# Engineering a nanobody against phosphoenolpyruvate–glycerone phosphotransferase

The target was phosphoenolpyruvate–glycerone phosphotransferase from Bacillota, possibly a single domain of it.

Target sequence: MIGLVIVSHSPKIAEGIVELCYEMVDEEIKIIPAGGTKDGRIGTDPIRIKEAIEKVYDEDGVGIIVDIGSSLMNAELAIELLEEKVRKKVIILDTPIVEGSISVAVQAYISNNMEDVLKAAEEARTTKKLQEQP

Starting nanobody, numbered sequentially along the chain: QVQLQESGGGLVQAGGSLRLSCAASGRTDSTNLMGWFRQAPGKEREFVAAVTWDDGTTYNADSVKGRFTISRDNAKNTVSLQMNSLKPEDTAVYYCAANVIDGVPGLSGMYWGQGTQVTVSS

Backbone model:
């Protein structure tokens, strides 16, 4: 099953997002936070990200969701540090970290198809919070 | 802020060896990873090797495994790349890089040296 890694500068944000995802899906899908440094400070650590990818790794693939700034660069570096077999199966999803993680987790759980996960990530990018609806 | 100075580049025949060195001034405990990238003309910069500063774990790109060895010297704040069995496709500008974690979103990042040319002739 596709696994997910949630990267934030804040370890608490990454953990909270994983908690939200598991309100929608169960632990058949692996979703692991990779926020903060090893000693719990604010920041992103490419080694923590790499280790999280390896923990969720499955032949179906791994999606990474990042917050801002250097979290993208550190996710990219983490991918470079992986063995080629794993690296080929990893993608960074361009999506808002809260809404996108939830949407992507549900889609991965339902269809286990990376093309569908990419579409869910893209749709979350355009979803507006201010709805004028009935 | 960390500043990186590479040395050791040059011209070498295929099958030969070179050792690159990178001196890191201003390095702090926020520097968790240092390493080497390379860029050949007309190609994107690619990862070569890295070492973690705290425990010395090393990583190598598949294209250089078994031929290149990265090492660090904590006392001198240096990272070195021993390049053996060099091939013409190893020809590139080699950049020293340091990943710095400072906890401020948007300010953390990768710092780069100016690069050193490695040319491998057949």
């Amino acid at each position: 099953m596709i696994g997910l890694v949630i990267v934030s500068h804040s370890p608490k944000i990454a953990e909270g997002i994983v908690e939200l995802c598991y309100e929608m899906v169960d632990e058949e899908i692996k979703i692991i936070p990779a926020g903060g440094t090893k000693d719990g400070r604010i920041g992103t650590d490419p080694i923590r990200i790499k280790e999280a990818i390896e923990k969720v790794y499955d032949e179906d693939g791994v999606g990474i969701i990042v917050d801002i700034g250097s979290s993208l660069m550190n996710a990219e570096l983490a991918i470079e540090l992986l063995e080629e077999k794993v690296r080929k199966k990893v993608i960074i999803l361009d999506t808002p970290i809260v809404e996108g993680s939830i949407s992507v987790a549900v889609q991965a759980y339902i269809s286990n198809n990376m093309e569908d996960v990419l579409k869910a990530a893209e749709e979350a990018r355009t979803t507006k919070k201010l709805q004028e609806q009935p | 802020q960390v500043q990186l100075q590479e040395s050791g580049g040059g011209l070498v025949q295929a099958g030969g060896s070179l050792r690159l060195s990178c001196a890191a001034s201003g390095r702090t405990d926020s520097t968790n990873l240092m390493g080497w990238f390379r860029q050949a003309p007309g190609k994107e910069r690619e990862f070569v090797a890295a070492v973690t500063w705290d425990d010395g774990t090393t990583y190598n790109a598949d294209s250089v495994k078994g031929r290149f060895t990265i090492s660090r010297d904590n006392a001198k704040n240096t990272v070195s790349l021993q390049m053996n069995s060099l091939k013409p496709e190893d020809t590139a500008v080699y950049y020293c890089a340091a990943n710095v974690i400072d906890g401020v979103p948007g300010l953390s990042g990768m710092y780069w040296g100016q690069g050193t040319q490695v040319t491998v002739s057949s």

All structures and effects described here were computed from predictions of the binding interface, and none was measured.

1. The first mutant changed the nanobody's threonine 52 to isoleucine. Thr52, in CDR2, had packed against the target's Ile47. The mutant was predicted to bind more weakly, and the starting sequence remained the working design. No reliable binding arrangement emerged, so the cause was uncertain, but the larger side chain may not have fitted beside Ile47.

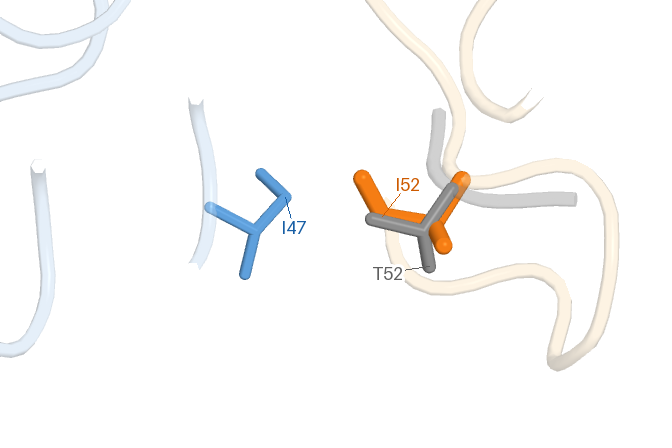
Threonine 52 to isoleucine, with the old side chain in gray, the new one in orange and the target's Ile47 in blue. The close-ups each come from a single predicted structure, whose polar contacts are dashed; only those that persist from model to model count as bonds in the text.

2. Two substitutions were made together: aspartate 54 to tyrosine in CDR2 and isoleucine 101 to valine in CDR3. Asp54 had grazed the target's Lys38, while Ile101 had rested on its Thr37, Thr44 and Asp45. The pair was predicted to be deleterious and was dropped. The complex could not be modelled with confidence, and neither substitution could be singled out.

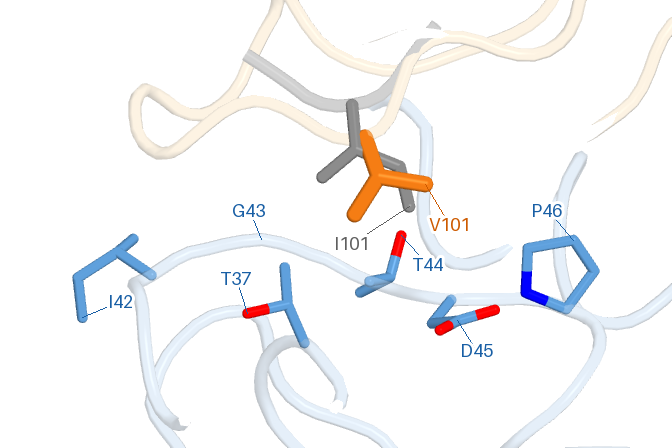
Isoleucine 101 to valine, with target Thr37, Thr44 and Asp45.

3. In CDR1, asparagine 32 was changed to arginine. Asn32 had formed a hydrogen bond with the target's Asp45. Predicted to bind far more tightly, this mutant became the working design. Arg32 formed a salt bridge with Asp45 and packed against both it and Ile47. The nanobody's Leu33 also gained contact with target Pro46, and its Asn99 a hydrogen bond to target Asn74. Arginine probably suited the site by pairing a positive tip with a long stem that could lie along the surface.

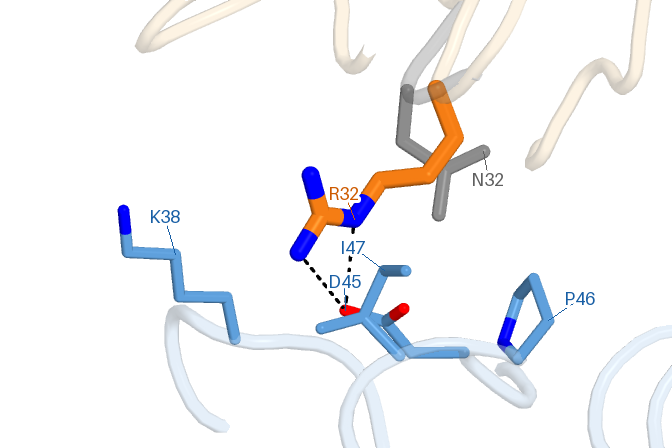
Asparagine 32 to arginine, with target Lys38, Asp45, Pro46 and Ile47.

4. The neighboring CDR1 position was changed next, leucine 33 to tryptophan. Leu33 had sat against the target's Pro46, Ile47 and Leu77. By the model, the mutant was much less likely to bind, and leucine was kept. No dependable complex was obtained. Although the patch was hydrophobic, it may have lacked room for a rigid double ring.

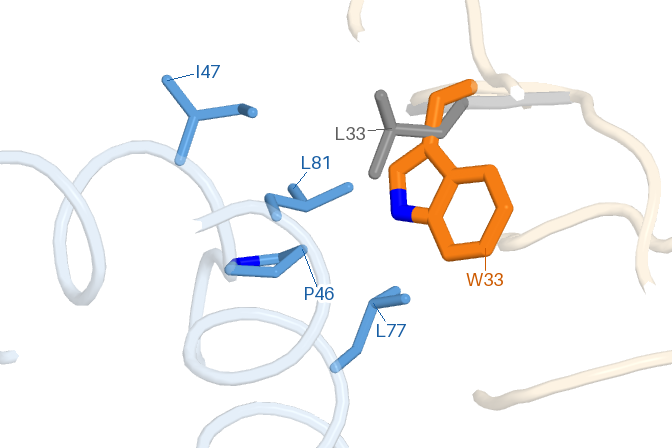
Leucine 33 to tryptophan, overlaid on the earlier complex, with target Pro46, Ile47, Leu77 and Leu81.

5. This mutant combined arginine 32 to methionine with alanine 50 to proline in CDR2. Arg32 had bridged to target Asp45 and packed on Ile47, whereas Ala50 had only brushed target Leu81. The combination was predicted to be strongly deleterious and was discarded. Its placement on the target was uncertain. Methionine could not form the salt bridge, and proline might have distorted the backbone, but their effects were not separable.

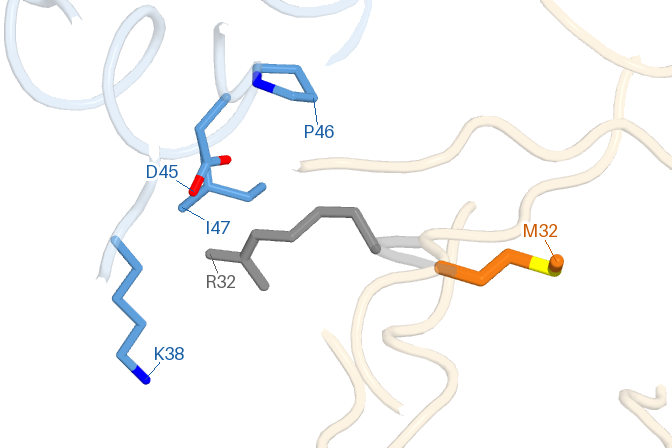
Arginine 32 to methionine, overlaid on the earlier complex, with target Asp45 and Ile47.

6. Alanine 50 to aspartate was paired with asparagine 99 to leucine in CDR3. Ala50 had lain at the edge of target Leu81, and Asn99 had hydrogen-bonded to target Asn74 while packing on Leu77. Much weaker binding was predicted, and neither substitution was retained. The model found no convincing arrangement. A charge beside a leucine, the removal of a hydrogen-bonding group, or both could have been responsible.

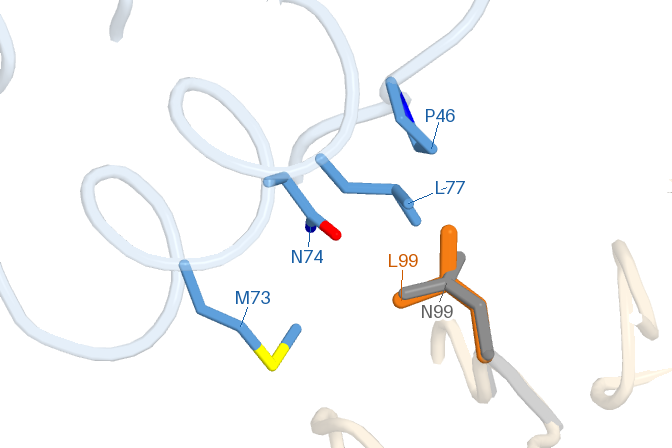
Asparagine 99 to leucine, overlaid on the earlier complex, with target Asn74 and Leu77.

7. Glycine 103 was changed to arginine. This CDR3 glycine had made only marginal contact with the target's Ile42. The substitution was predicted to be neutral, so the working design was unchanged. Arg103 lay near the like charge of target Arg41 and gained no favorable partner, which suggested a tolerant position at the rim of the interface.

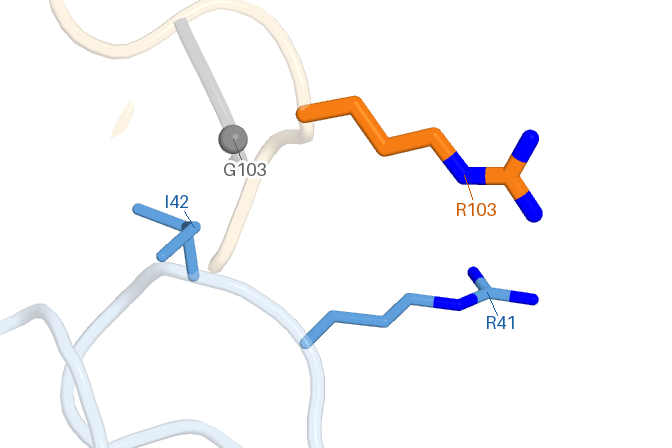
Glycine 103 to arginine, with target Arg41 and Ile42.

8. Isoleucine 101 was changed to glutamine. In the working design, this CDR3 residue had packed against the target's Asp45 and Pro46. The mutant was predicted to bind more tightly and was carried forward. Gln101 formed hydrogen bonds to Asp45 and to the backbone of target Thr44. An amide apparently served this polar loop better than a hydrocarbon, even though the nanobody's Leu33 lost contact with Pro46 and its Arg32 came near the positive charge of target Lys38.

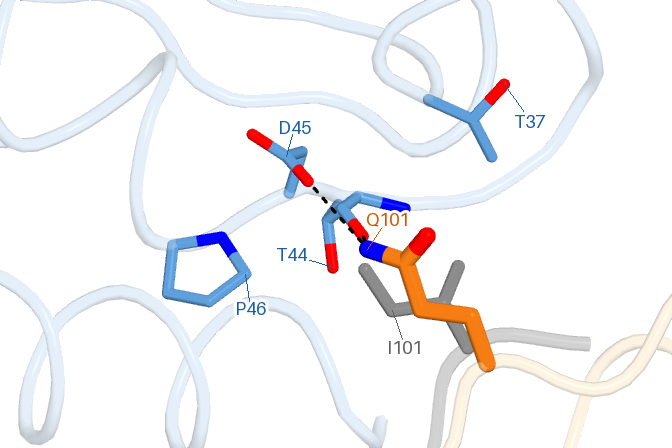
Isoleucine 101 to glutamine, with target Thr37, Thr44, Asp45 and Pro46.

9. Farther along CDR3, serine 108 was changed to tyrosine. Ser108 had lightly touched the target's Ser70 and Met73. The model rated this mutant far less likely to bind, and serine stayed. Tyr108 packed on Met73, but the nanobody's Gln101 lost its hydrogen bond to the backbone of target Thr44. Accommodating the ring may have shifted the loop at a cost that the new contact did not repay.

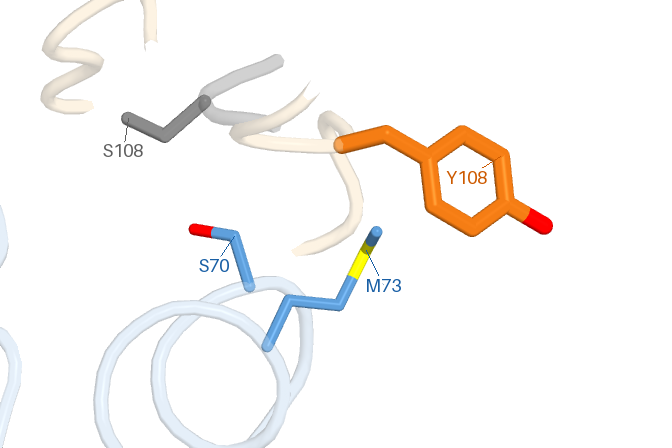
Serine 108 to tyrosine, with target Ser70 and Met73 and the earlier nanobody overlaid on the new complex.

10. Arginine 32 was changed to serine. Besides its salt bridge to target Asp45, Arg32 had packed along residues 45 to 47 and lain close to Lys38. The substitution was predicted to be highly deleterious and was rejected. Ser32 scarcely reached Pro46. The nanobody's Leu33 and Met110 gained packing on target Pro46 and Leu77, respectively, but this apparently could not offset the loss of both charge and reach.

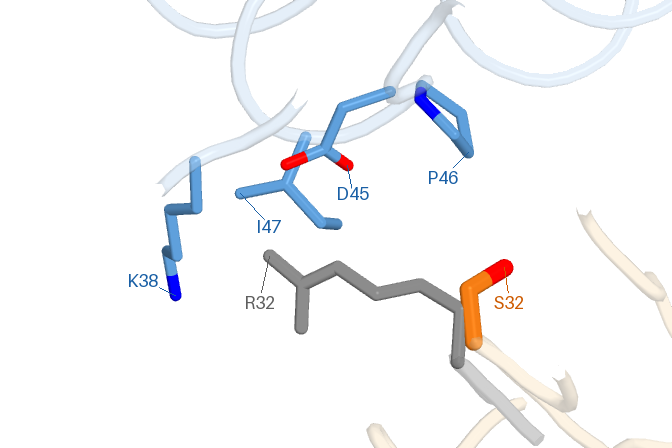
Arginine 32 to serine, with target Lys38, Asp45, Pro46 and Ile47.

11. Arginine 32 to glutamine replaced the same side chain, which had paired with target Asp45 and lain across Pro46 and Ile47. This mutant was predicted to bind more weakly, and arginine was retained. Gln32 hydrogen-bonded to the backbone of target Thr44, while the nanobody's Pro105 and Met110 gained contacts with target Ile68 and Leu77, respectively. The smaller penalty than with serine suggested that a longer polar residue could partly stand in for arginine.

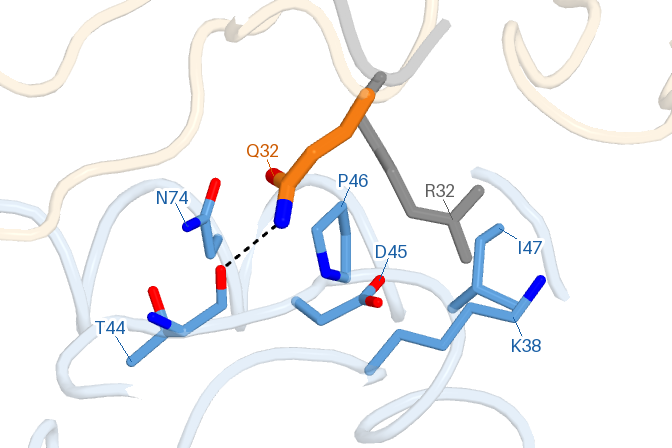
Arginine 32 to glutamine, with target Thr44, Asp45, Pro46 and Ile47.

12. In CDR3, asparagine 99 was changed to aspartate. Asn99 had contacted the target's Asn74 through a hydrogen bond and its Leu77 through packing. Predicted binding was far weaker, so the substitution was dropped. No trustworthy complex was produced. Aspartate is close to asparagine in shape, so the likely cause was the loss of a hydrogen-bond donor or the arrival of a charge beside Leu77.

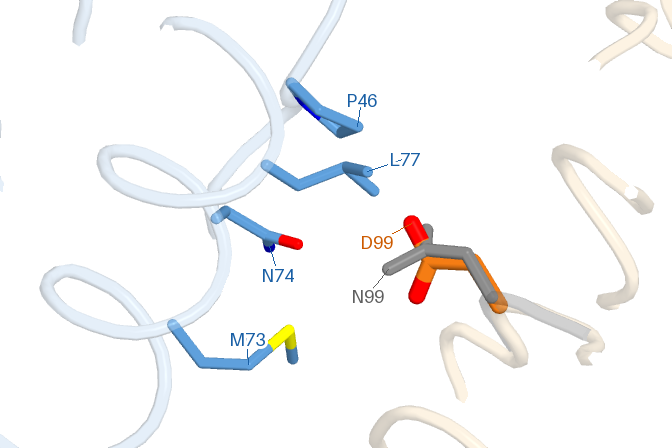
Asparagine 99 to aspartate, overlaid on the earlier complex, with target Asn74 and Leu77.

13. Two CDR3 substitutions were combined: proline 105 to threonine and glycine 109 to serine. Pro105 had packed on target Ile42, and Gly109 had grazed target Met73. The pair was predicted to be beneficial, and both entered the working design. Thr105 made no consistent target contact, and Ser109 still only grazed Met73. However, the nanobody's Ser108 gained hydrogen bonds to target Asn74 and, through its own backbone, to Ser70, while Leu33 regained contact with target Pro46. The loop may have settled into a better shape, although neither substitution could be credited alone.

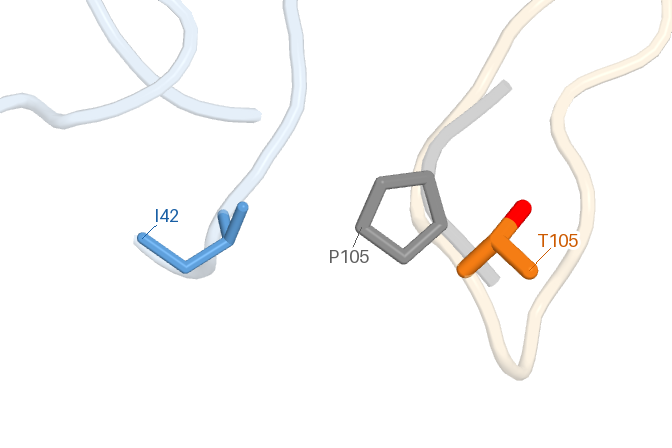
Proline 105 to threonine, with target Ile42.

14. Arginine 32 was changed to tyrosine. Near target Lys38, the arginine had kept its salt bridge to Asp45 and its packing on Pro46 and Ile47. By the model, the mutant was far less likely to bind, and it was set aside. Tyr32 hydrogen-bonded to Asp45 and packed along residues 45 to 47, but the nanobody's Leu33 lost contact with Pro46. Because so much contact survived, the result pointed to the value of arginine's charge and perhaps its flexibility.

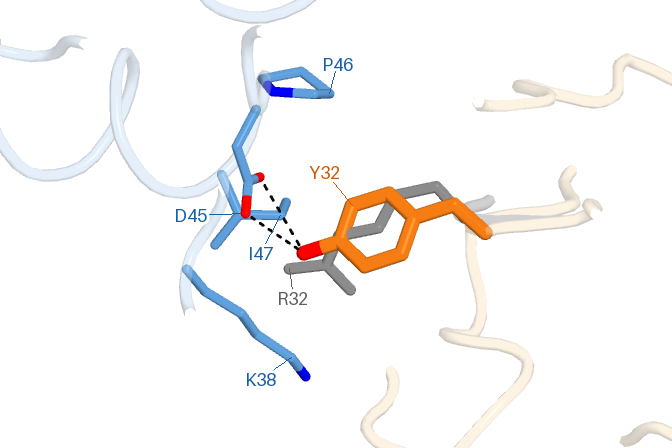
Arginine 32 to tyrosine, with target Lys38, Asp45, Pro46 and Ile47.

15. Serine 109 was changed to proline. This CDR3 residue had only skimmed the target's Met73. The mutant was predicted to bind much more weakly, and serine was kept. The complex was too uncertain for its contacts to be read. Unlike glycine or serine, proline restricts the backbone and lacks an amide hydrogen, so it may have disturbed the loop beside the nanobody's Ser108.

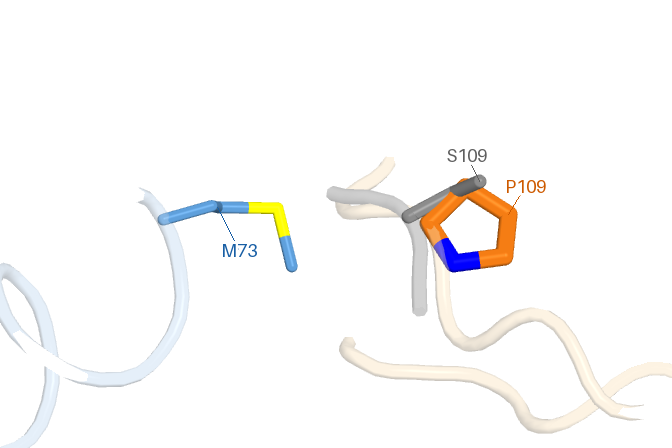
Serine 109 to proline, overlaid on the earlier complex, with target Met73.

16. In CDR2, tyrosine 59 was changed to phenylalanine. Tyr59 had lain against the target's Ile47, Lys50 and Leu81. Predicted binding was essentially unchanged, and the working design kept tyrosine. Phe59 packed on the same residues, implying that the ring supplied the interaction and the hydroxyl added little.

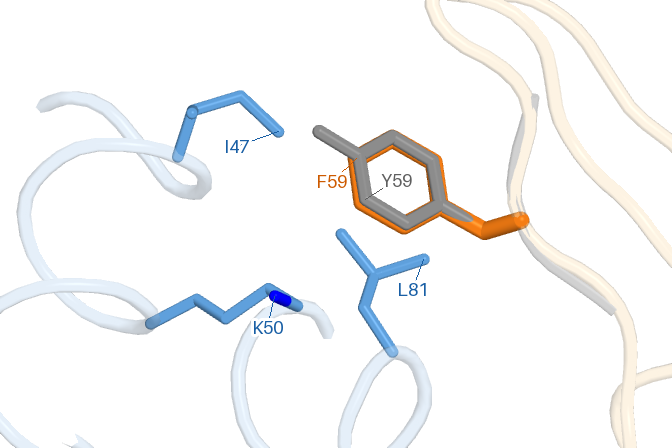
Tyrosine 59 to phenylalanine, with target Ile47, Lys50 and Leu81.

17. Tyrosine 59 to tryptophan enlarged the ring that had rested on target Ile47, Lys50 and Leu81. The substitution was predicted to be deleterious and was not adopted. Trp59 retained these partners, but the nanobody's Thr52 lost its packing on Ile47. The extra bulk may have eased the neighboring part of CDR2 away from the target.

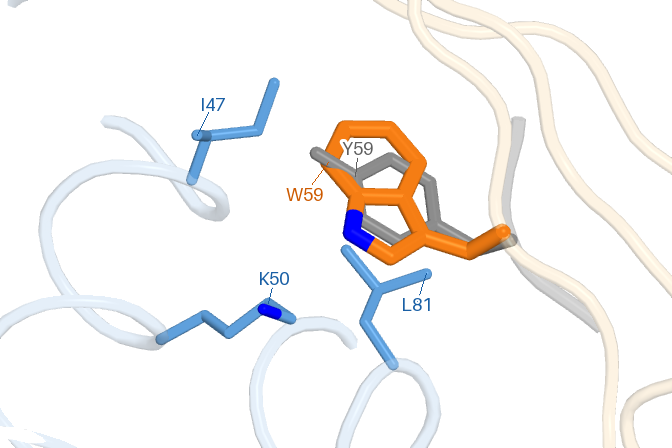
Tyrosine 59 to tryptophan, with target Ile47, Lys50 and Leu81.

The best design overall was mutant 13, which carried Arg32, Gln101, Thr105 and Ser109. Its interface was modelled with confidence, and it was predicted to bind far more tightly than the starting nanobody.

Final sequence: QVQLQESGGGLVQAGGSLRLSCAASGRTDSTRLMGWFRQAPGKEREFVAAVTWDDGTTYNADSVKGRFTISRDNAKNTVSLQMNSLKPEDTAVYYCAANVQDGVTGLSSMYWGQGTQVTVSS

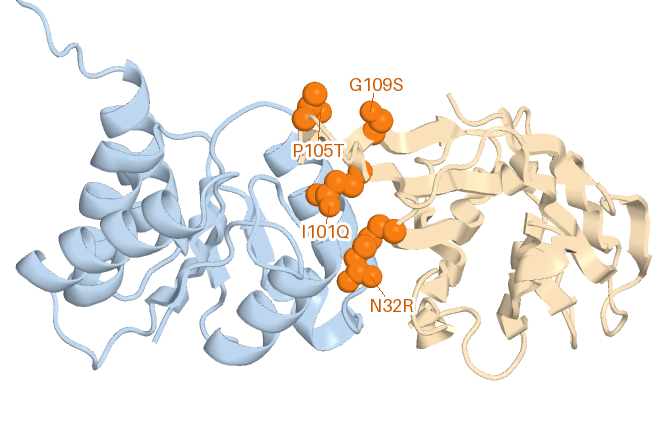
The final complex, with the target in pale blue, the nanobody in pale orange and the substituted side chains as orange spheres.

The predictions favored charged and polar partners for the target's loop around Asp45. Arginine at nanobody position 32 supplied a salt bridge and packing that no alternative tried there matched. Glutamine at 101 hydrogen-bonded to the backbone of target Thr44, and in the final model the nanobody's Asp54 paired with target Lys38.

On the largely hydrophobic surface formed by target Pro46, Ile47 and Leu81, the predictions favored moderate size: leucine at nanobody position 33, threonine at 52, and tyrosine or phenylalanine at 59. Framework Phe47 added packing on target Glu80 and Leu81. Along the target helix bearing Ser70 and Asn74, they favored small, uncharged hydrogen-bonding residues, namely the nanobody's Asn99 and Ser108, in a CDR3 that carried Thr105 and Ser109 together.

The substitutions to avoid, by the model, were those that removed the positive charge at nanobody position 32, added bulk at 33, 52, 59 or 108, or placed a negative charge at 99 or a proline at 109.